# Side-chain replacements in a nanobody designed against an acyl-CoA dehydrogenase

Target, an acyl-CoA dehydrogenase from Rhodospirillales (possibly a single domain): MVGRSAVIRRQLTLAINAALGDETRYAAKLQAGGDFGAAKLAWAAIAEIRLALGSCASHDDDVYALHLGESLMDKRRDYLDLWDDPDGIGTSSFSRILDLVDSVT

Starting nanobody: QVQLVESGGGLVQAGGSLRLSCAASGSSSSIDVVGWYRQAPGKQREVVATSISPRRIRYADSVKGRFTISRDNDKNTVDLQMNNLKPEDTADYYCRAAFIDVTLNIYSYWGQGTQVTVSS

Structure prediction before any mutation:
Amino acid sequence: MVGRSAVIRRQLTLAINAALGDETRYAAKLQAGGDFGAAKLAWAAIAEIRLALGSCASHDDDVYALHLGESLMDKRRDYLDLWDDPDGIGTSSFSRILDLVDSVT
Amino acid sequence: QVQLVESGGGLVQAGGSLRLSCAASGSSSSIDVVGWYRQAPGKQREVVATSISPRRIRYADSVKGRFTISRDNDKNTVDLQMNNLKPEDTADYYCRAAFIDVTLNIYSYWGQGTQVTVSS
Repeated sequence: MVGRSAVIRRQLTLAINAALGDETRYAAKLQAGGDFGAAKLAWAAIAEIRLALGSCASHDDDVYALHLGESLMDKRRDYLDLWDDPDGIGTSSFSRILDLVDSVT
Repeated sequence: QVQLVESGGGLVQAGGSLRLSCAASGSSSSIDVVGWYRQAPGKQREVVATSISPRRIRYADSVKGRFTISRDNDKNTVDLQMNNLKPEDTADYYCRAAFIDVTLNIYSYWGQGTQVTVSS
């Protein structure tokens, strides 16, 4: 029987993969449009999420969301004021990840 | 080691102008992302203006049309031109700058702040 912690981890994984896909498309559009500075920031956000996923991969299901949240929380404070681009599709995708992590921790 | 130093604050009459400057030292690369923030006594720090790239600049509604952010990559400085100042603009002003290295790690820094006082 799949426990509640395993269900939560699956939901986070699905949401993160969707958001990484959305952010990758956003970064590619910025590069194609010549906004290399904004694309660089979007790629950096993607790299940070992937690093957090990798560092948390070996944790048990029951502590996974907590450790992922801790890994991302300091960077959330670094990004939100500087990275809030309401015209960007990718910004809303990362907001969904941060909201989901916050909702289950 | 990166340091950010704000300058240009002071006392000005309502309707006047000030130009704030934020100089980054100790970095071999240009500022990637920059923001200006302010904190009035007894209030939370709020975003005044941000630039996530030279082409993507955002202003708080309360300063839009009056304040302009600009960059000088040769001097590694970021300026905030503040026009038509109002008493409500009185606050400590802080710059924050982020640098993204070749491995895509982000490092950000706060300046020490500069005081702006707008008298009526």

The site comprised two largely helical stretches of the target, Tyr26 to Glu48 and Tyr79 to Ile89. Nonpolar residues, including Leu41, Trp43, Leu82 and Trp83, lay among charged ones such as Asp35, Lys40 and Asp85. The binder met this surface with its three binding loops, CDR1 to CDR3. Residues are numbered sequentially along each chain, not by an antibody scheme.

All structures and outcomes described here are computed predictions, plausible but unverified by experiment.

## 1. Positions 34, 56 and 104

With alanine in place of Val34, histidine in place of Arg56 and tryptophan in place of Leu104, predicted binding improved. In CDR2, Arg56 had formed salt bridges with target Asp35 and Asp85; histidine hydrogen-bonded to Asp35 and rested against Ala38, Trp83 and Ile89. In CDR3, tryptophan covered target Trp43, Ala44 and Ala47 as leucine had, perhaps more fully. Ala34 in CDR1 made no lasting contact. The effects could not be separated, and all three replacements entered the working design.

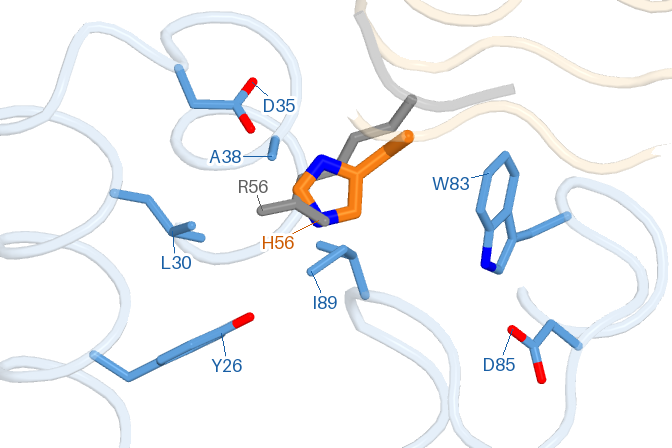
Histidine (orange) in place of Arg56 (gray), with target residues in blue, including Asp35, Ala38, Trp83 and Ile89. Here and below, any dashes link polar atoms that lie close in one sampled model; only those that persist from model to model count as bonds in the text.

## 2. Positions 50, 52 and 100

Tryptophan in place of Thr50, threonine in place of Ile52 and aspartate in place of Ile100 amounted to a severe downgrade in predicted binding. The variant could not be placed reliably on the target. Both isoleucines had lain against target Leu41, so polar substitutes plausibly suited that patch poorly. Tryptophan may also have crowded target Trp83.

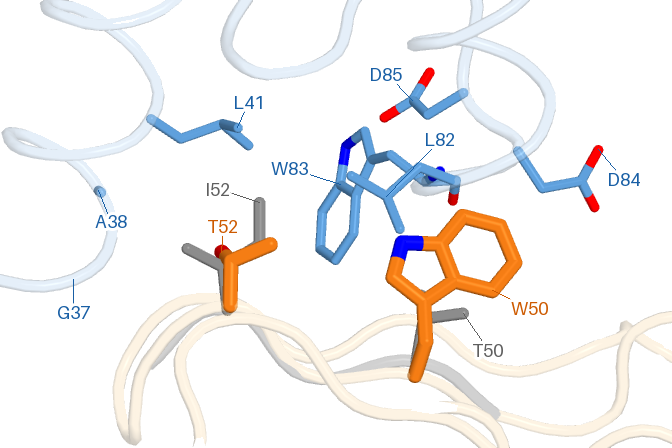
Threonine in place of Ile52 and tryptophan in place of Thr50, overlaid on the earlier pose near target Ala38, Leu41 and Trp83.

## 3. Positions 50, 51 and 106

The binder received alanine in place of Thr50, glycine in place of Ser51 and aspartate in place of Ile106. Its modelled grip loosened greatly, and no dependable complex emerged. Thr50 had hydrogen-bonded to the backbone of target Trp83, a residue that Ser51 only grazed. Ile106 in CDR3 had covered target Tyr79 and Leu82, where burying a charge would probably be costly.

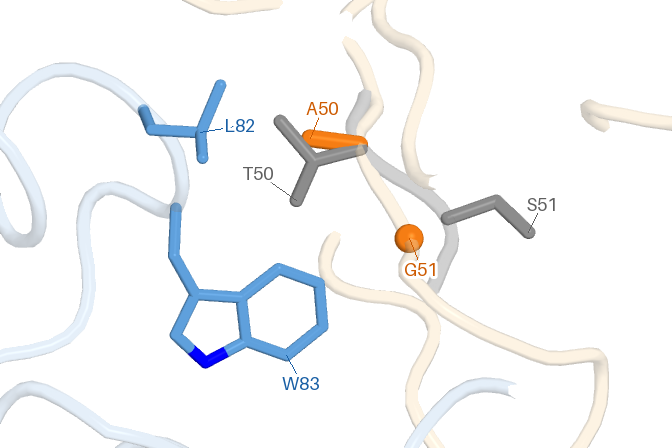
Alanine in place of Thr50 and glycine in place of Ser51, overlaid on the earlier pose beside target Leu82 and Trp83.

## 4. Positions 50 and 58

With tyrosine in place of Thr50 and lysine in place of Arg58, both in CDR2, predicted binding held about steady. Tyrosine stayed against target Trp83 but hydrogen-bonded to Asp85 instead of the Trp83 backbone. Lysine kept the salt bridge to target Asp85 while losing arginine's contact with Trp83, which binder Tyr37 now reached. Gains and losses may have cancelled, and neither replacement was kept.

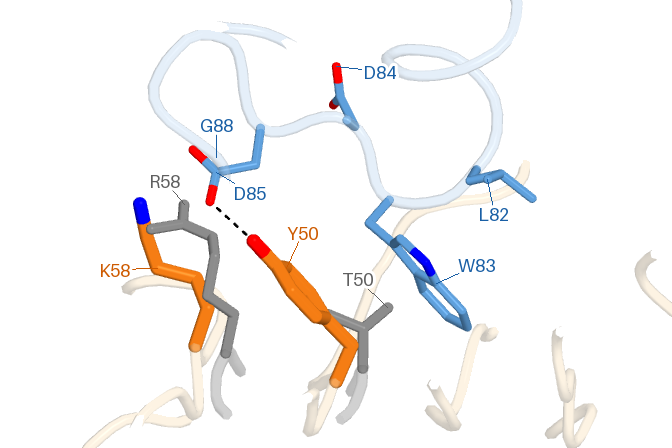
Tyrosine in place of Thr50 and lysine in place of Arg58, near target Trp83 and Asp85.

## 5. Positions 32, 58 and 106

Phenylalanine in place of Asp32, tyrosine in place of Arg58 and tryptophan in place of Ile106 represented a large setback for computed binding. The binder's position became uncertain. The first two replacements removed the charges that had paired with target Lys40 and Asp85, a likely cost, although added bulk beside target Tyr79 and Leu82 could also have contributed.

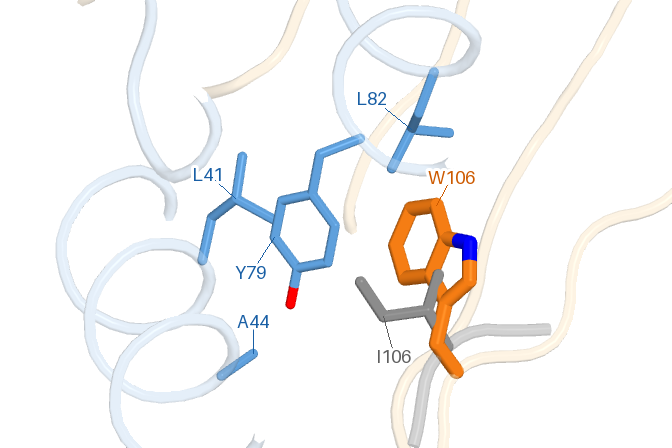
Tryptophan in place of Ile106, overlaid on the earlier pose near target Tyr79 and Leu82.

## 6. Positions 56, 58 and 104

The binder was given arginine in place of His56, lysine in place of Arg58 and phenylalanine in place of Trp104. Its predicted hold slackened sharply. Arginine formed a salt bridge with target Asp35 and lysine kept one with Asp85, but neither touched Trp83 as their predecessors had. The smaller ring at position 104 no longer reached target Ala47. Reduced nonpolar coverage may have outweighed the polar gains.

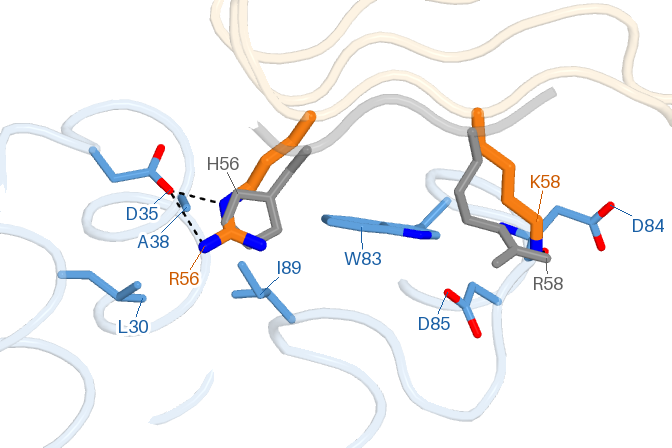
Arginine in place of His56 and lysine in place of Arg58, near target Asp35, Trp83 and Asp85.

## 7. Positions 58 and 104

With tyrosine in place of Arg58 and leucine in place of Trp104, predicted binding weakened greatly, leaving no credible bound arrangement. Tyrosine could not sustain the salt bridge to target Asp85, and leucine offered less surface to target Trp43. Leucine had been accommodated in the starting design, which cast suspicion on the tyrosine without isolating it.

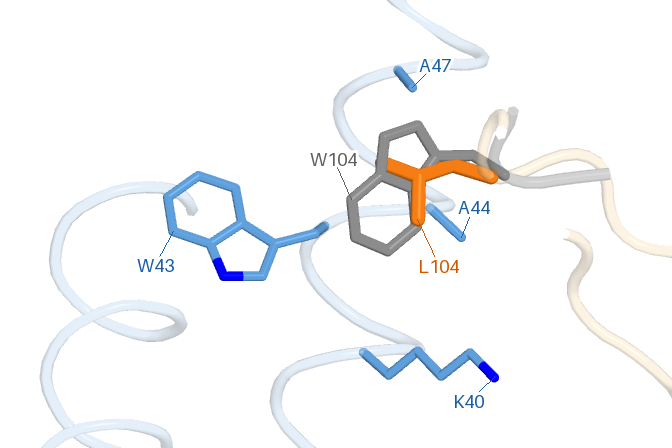
Leucine in place of Trp104, with target Lys40, Trp43, Ala44 and Ala47.

## 8. Positions 55 and 98

Tyrosine in place of Arg55 and threonine in place of Ala98 were a downgrade to modelled binding. In CDR2, tyrosine still leaned on target Asp35 but lacked arginine's hydrogen bond to the Gly33 backbone. In CDR3, threonine touched target Leu82 as alanine had. The missing hydrogen bond was the most visible explanation, though not a proven one.

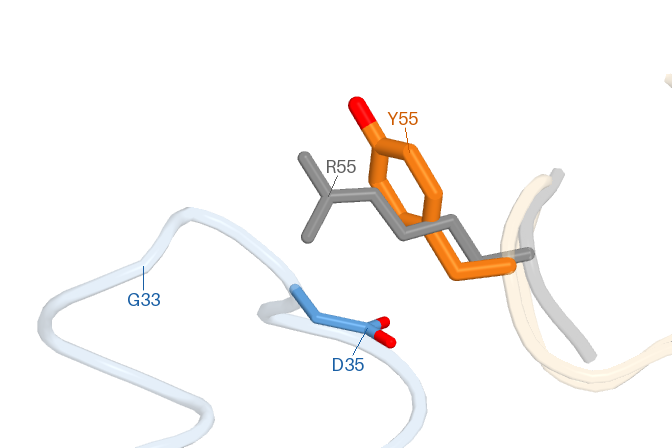
Tyrosine in place of Arg55, beside target Gly33 and Asp35.

## 9. Positions 33 and 106

The binder was altered by aspartate in place of Val33 and methionine in place of Ile106. Its computed grip became far looser, with no trustworthy placement. Both original side chains had rested on target Leu82. A carboxylate would be poorly solvated there, and flexible methionine may have fitted less snugly than branched isoleucine.

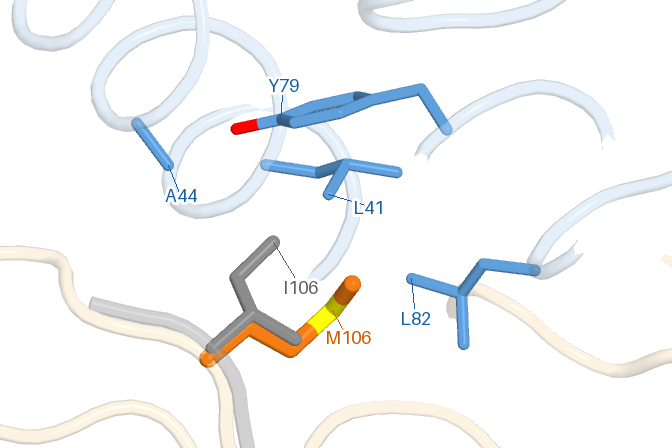
Methionine in place of Ile106, overlaid on the earlier pose near target Tyr79 and Leu82.

## 10. Positions 50 and 52

With tyrosine in place of Thr50 and valine in place of Ile52, predicted binding improved. Tyrosine again lay against target Trp83 and hydrogen-bonded to Asp85. Valine retained target Ala38 and Leu41 but gave up Gly37, Trp83 and Ile89, while the binder's framework Tyr37 gained hydrogen bonds to the target backbone at Asp81 and Leu82.

Since tyrosine had brought no net gain alongside lysine in variant 4, the smaller valine may have made room for its ring. Both replacements joined the working design.

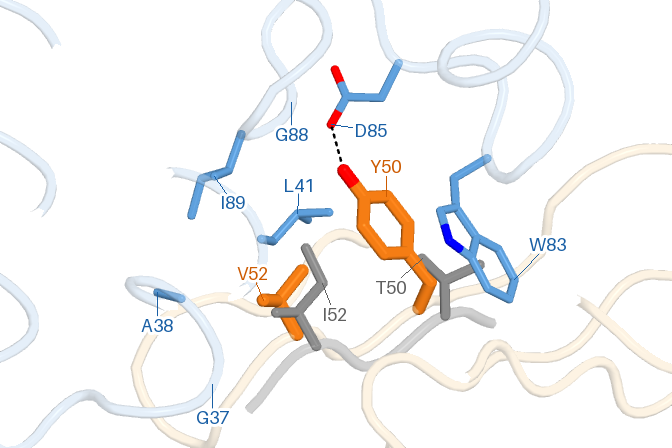
Valine in place of Ile52 and tyrosine in place of Thr50, near target Ala38, Leu41, Trp83 and Asp85.

## 11. Positions 32, 56 and 96

Tyrosine in place of each of Asp32, His56 and Arg96 constituted a major loss of predicted binding. No reliable complex was obtained. The original residues, one in each loop, had made polar links to the target: Asp32 to Lys40, His56 to Asp35, and Arg96 to the backbone of Asp81 and Leu82. Bulky, neutral rings probably could not reproduce these interactions.

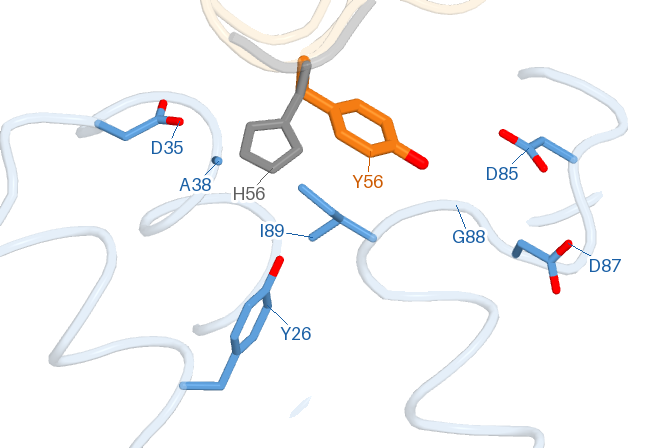
Tyrosine in place of His56, overlaid on the earlier pose near target Asp35, Ala38 and Ile89.

## 12. Positions 50, 52 and 104

The binder took threonine in place of Tyr50, isoleucine in place of Val52 and serine in place of Trp104. Its modelled hold weakened drastically. The first two replacements undid variant 10, removing the hydrogen bonds gained by binder Tyr50 and Tyr37. Serine touched target Ala44 and Glu48 but lost Lys40, Trp43 and Ala47, which probably added to the cost.

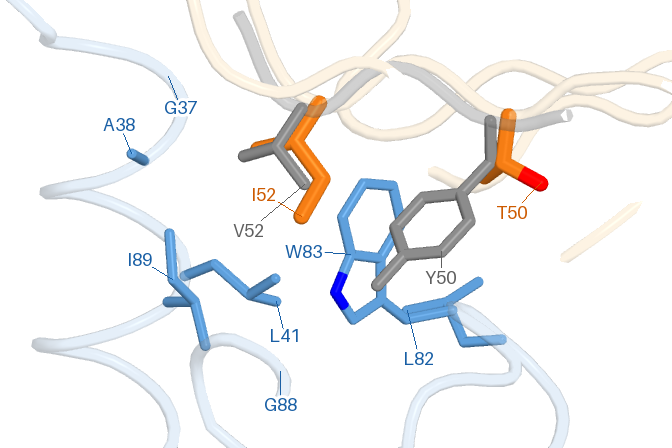
Isoleucine in place of Val52 and threonine in place of Tyr50, near target Ala38, Leu41 and Trp83.

## 13. Positions 28, 58 and 105

With aspartate in place of Ser28, lysine in place of Arg58 and arginine in place of Asn105, computed binding strengthened. The contacts did not clearly explain why. Position 28 in CDR1 still had no persistent partner, position 58 kept its salt bridge to target Asp85, and position 105 in CDR3 still only brushed target Glu48. Elsewhere, binder Ile100 gained contact with target Ala44. All three replacements were carried into the working design.

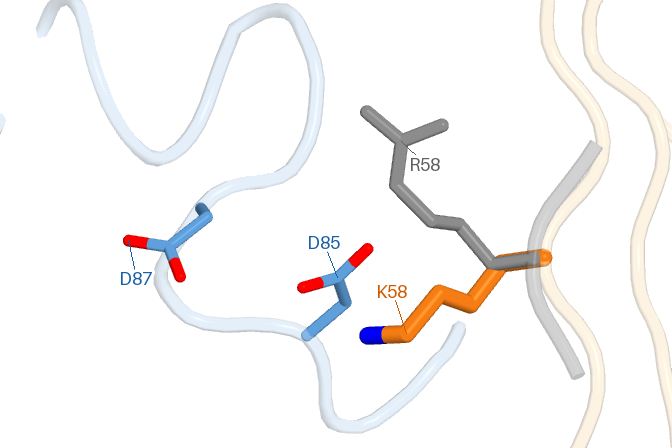
Lysine in place of Arg58, with target Asp85 and Asp87.

## 14. Positions 52, 56 and 100

Isoleucine in place of Val52, glutamate in place of His56 and tyrosine in place of Ile100 made for a steep downgrade in expected binding. The bound geometry was unresolved. Glutamate would bring a negative charge near target Asp35, histidine's former partner, making repulsion plausible. The larger residues at positions 52 and 100 may also have crowded target Leu41.

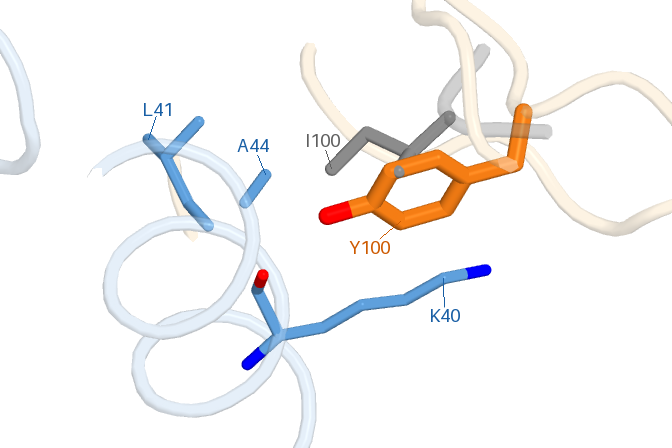
Tyrosine in place of Ile100, overlaid on the earlier pose beside target Lys40, Leu41 and Ala44.

## 15. Positions 35 and 106

The binder was modified with leucine in place of Gly35 and arginine in place of Ile106. Its predicted grip loosened greatly. Leucine in CDR1 pressed on target Leu82 and Trp83, where glycine had only skimmed Trp83. Arginine kept isoleucine's partners, target Tyr79 and Leu82, and added a hydrogen bond to the Asp78 backbone.

However, binder Tyr37 and Arg96 both lost contact with target Trp83, and Arg96 lost its bond to the Leu82 backbone. The added bulk appeared to displace existing interactions.

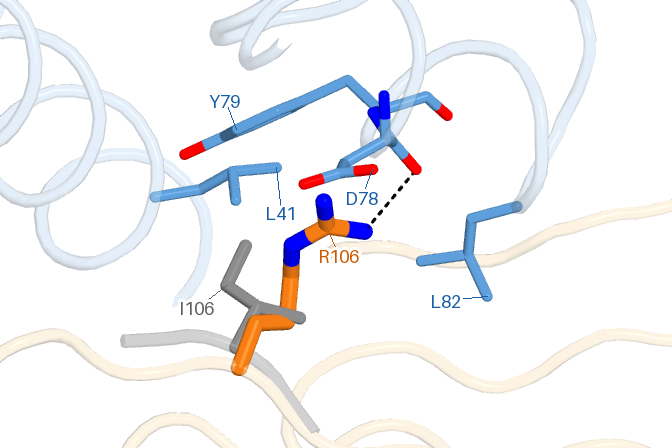
Arginine in place of Ile106, near target Asp78, Tyr79 and Leu82.

## 16. Positions 32, 53 and 104

With tyrosine in place of Asp32, threonine in place of Ser53 and tyrosine in place of Trp104, predicted binding fell sharply, and no convincing placement was found. The charge pairing with target Lys40 was removed, as in variants 5 and 11. Threonine may also have disturbed serine's hydrogen bond to target Asp35, and position 104 offered a smaller ring to target Trp43.

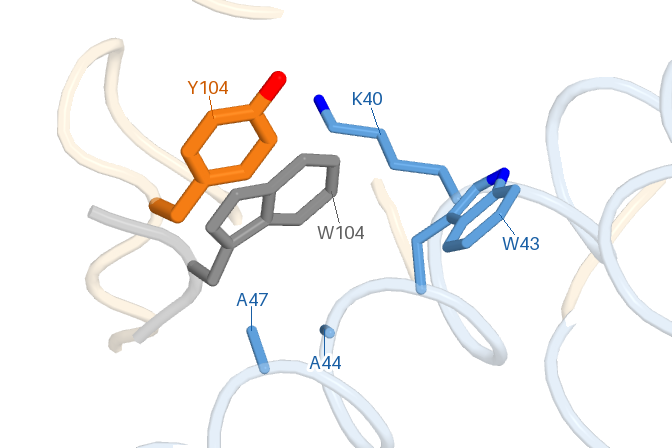
Tyrosine in place of Trp104, overlaid on the earlier pose near target Lys40, Trp43, Ala44 and Ala47.

## Final design

Variant 13 was the best overall, with a confidently modelled interface and far better predicted binding than the start. It carried the replacements Asp28, Ala34, Tyr50, Val52, His56, Lys58, Trp104 and Arg105.

Final sequence: QVQLVESGGGLVQAGGSLRLSCAASGSDSSIDVAGWYRQAPGKQREVVAYSVSPRHIKYADSVKGRFTISRDNDKNTVDLQMNNLKPEDTADYYCRAAFIDVTWRIYSYWGQGTQVTVSS

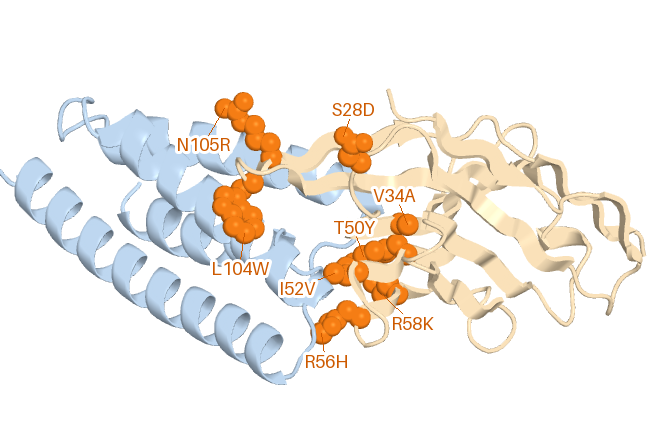
The final complex, with the target pale blue, the binder pale orange and side chains that differ from the start as orange spheres.

## What the target wants from a binder

Because replacements always came in groups, preferences at single positions remain inferences. The predictions favored compact nonpolar side chains over the target's nonpolar patches: binder Val52 and Ile100 on Leu41, and binder Ile106 on Tyr79 and Leu82. They favored a broad ring, binder Trp104, over target Trp43, Ala44 and Ala47. Target Trp83 was surrounded by binder Val33, Tyr37, Val47, Arg96 and Tyr50, the last faring best with valine at position 52.

Around these patches, the predictions favored matched polar partners: an acid at binder position 32 for target Lys40, and lysine or arginine at 58 for target Asp85. Hydrogen bonds ran from binder Ser53 and His56 to target Asp35, and from binder Tyr37, Arg55 and Arg96 to the target backbone.

They disfavored variants that put charges at binder positions 33, 100 or 106, an acid at 56, aromatic rings in place of the charged contacts, or a smaller side chain at 104. Added bulk near target Leu82 and Trp83 was also disfavored where its new contacts displaced established ones.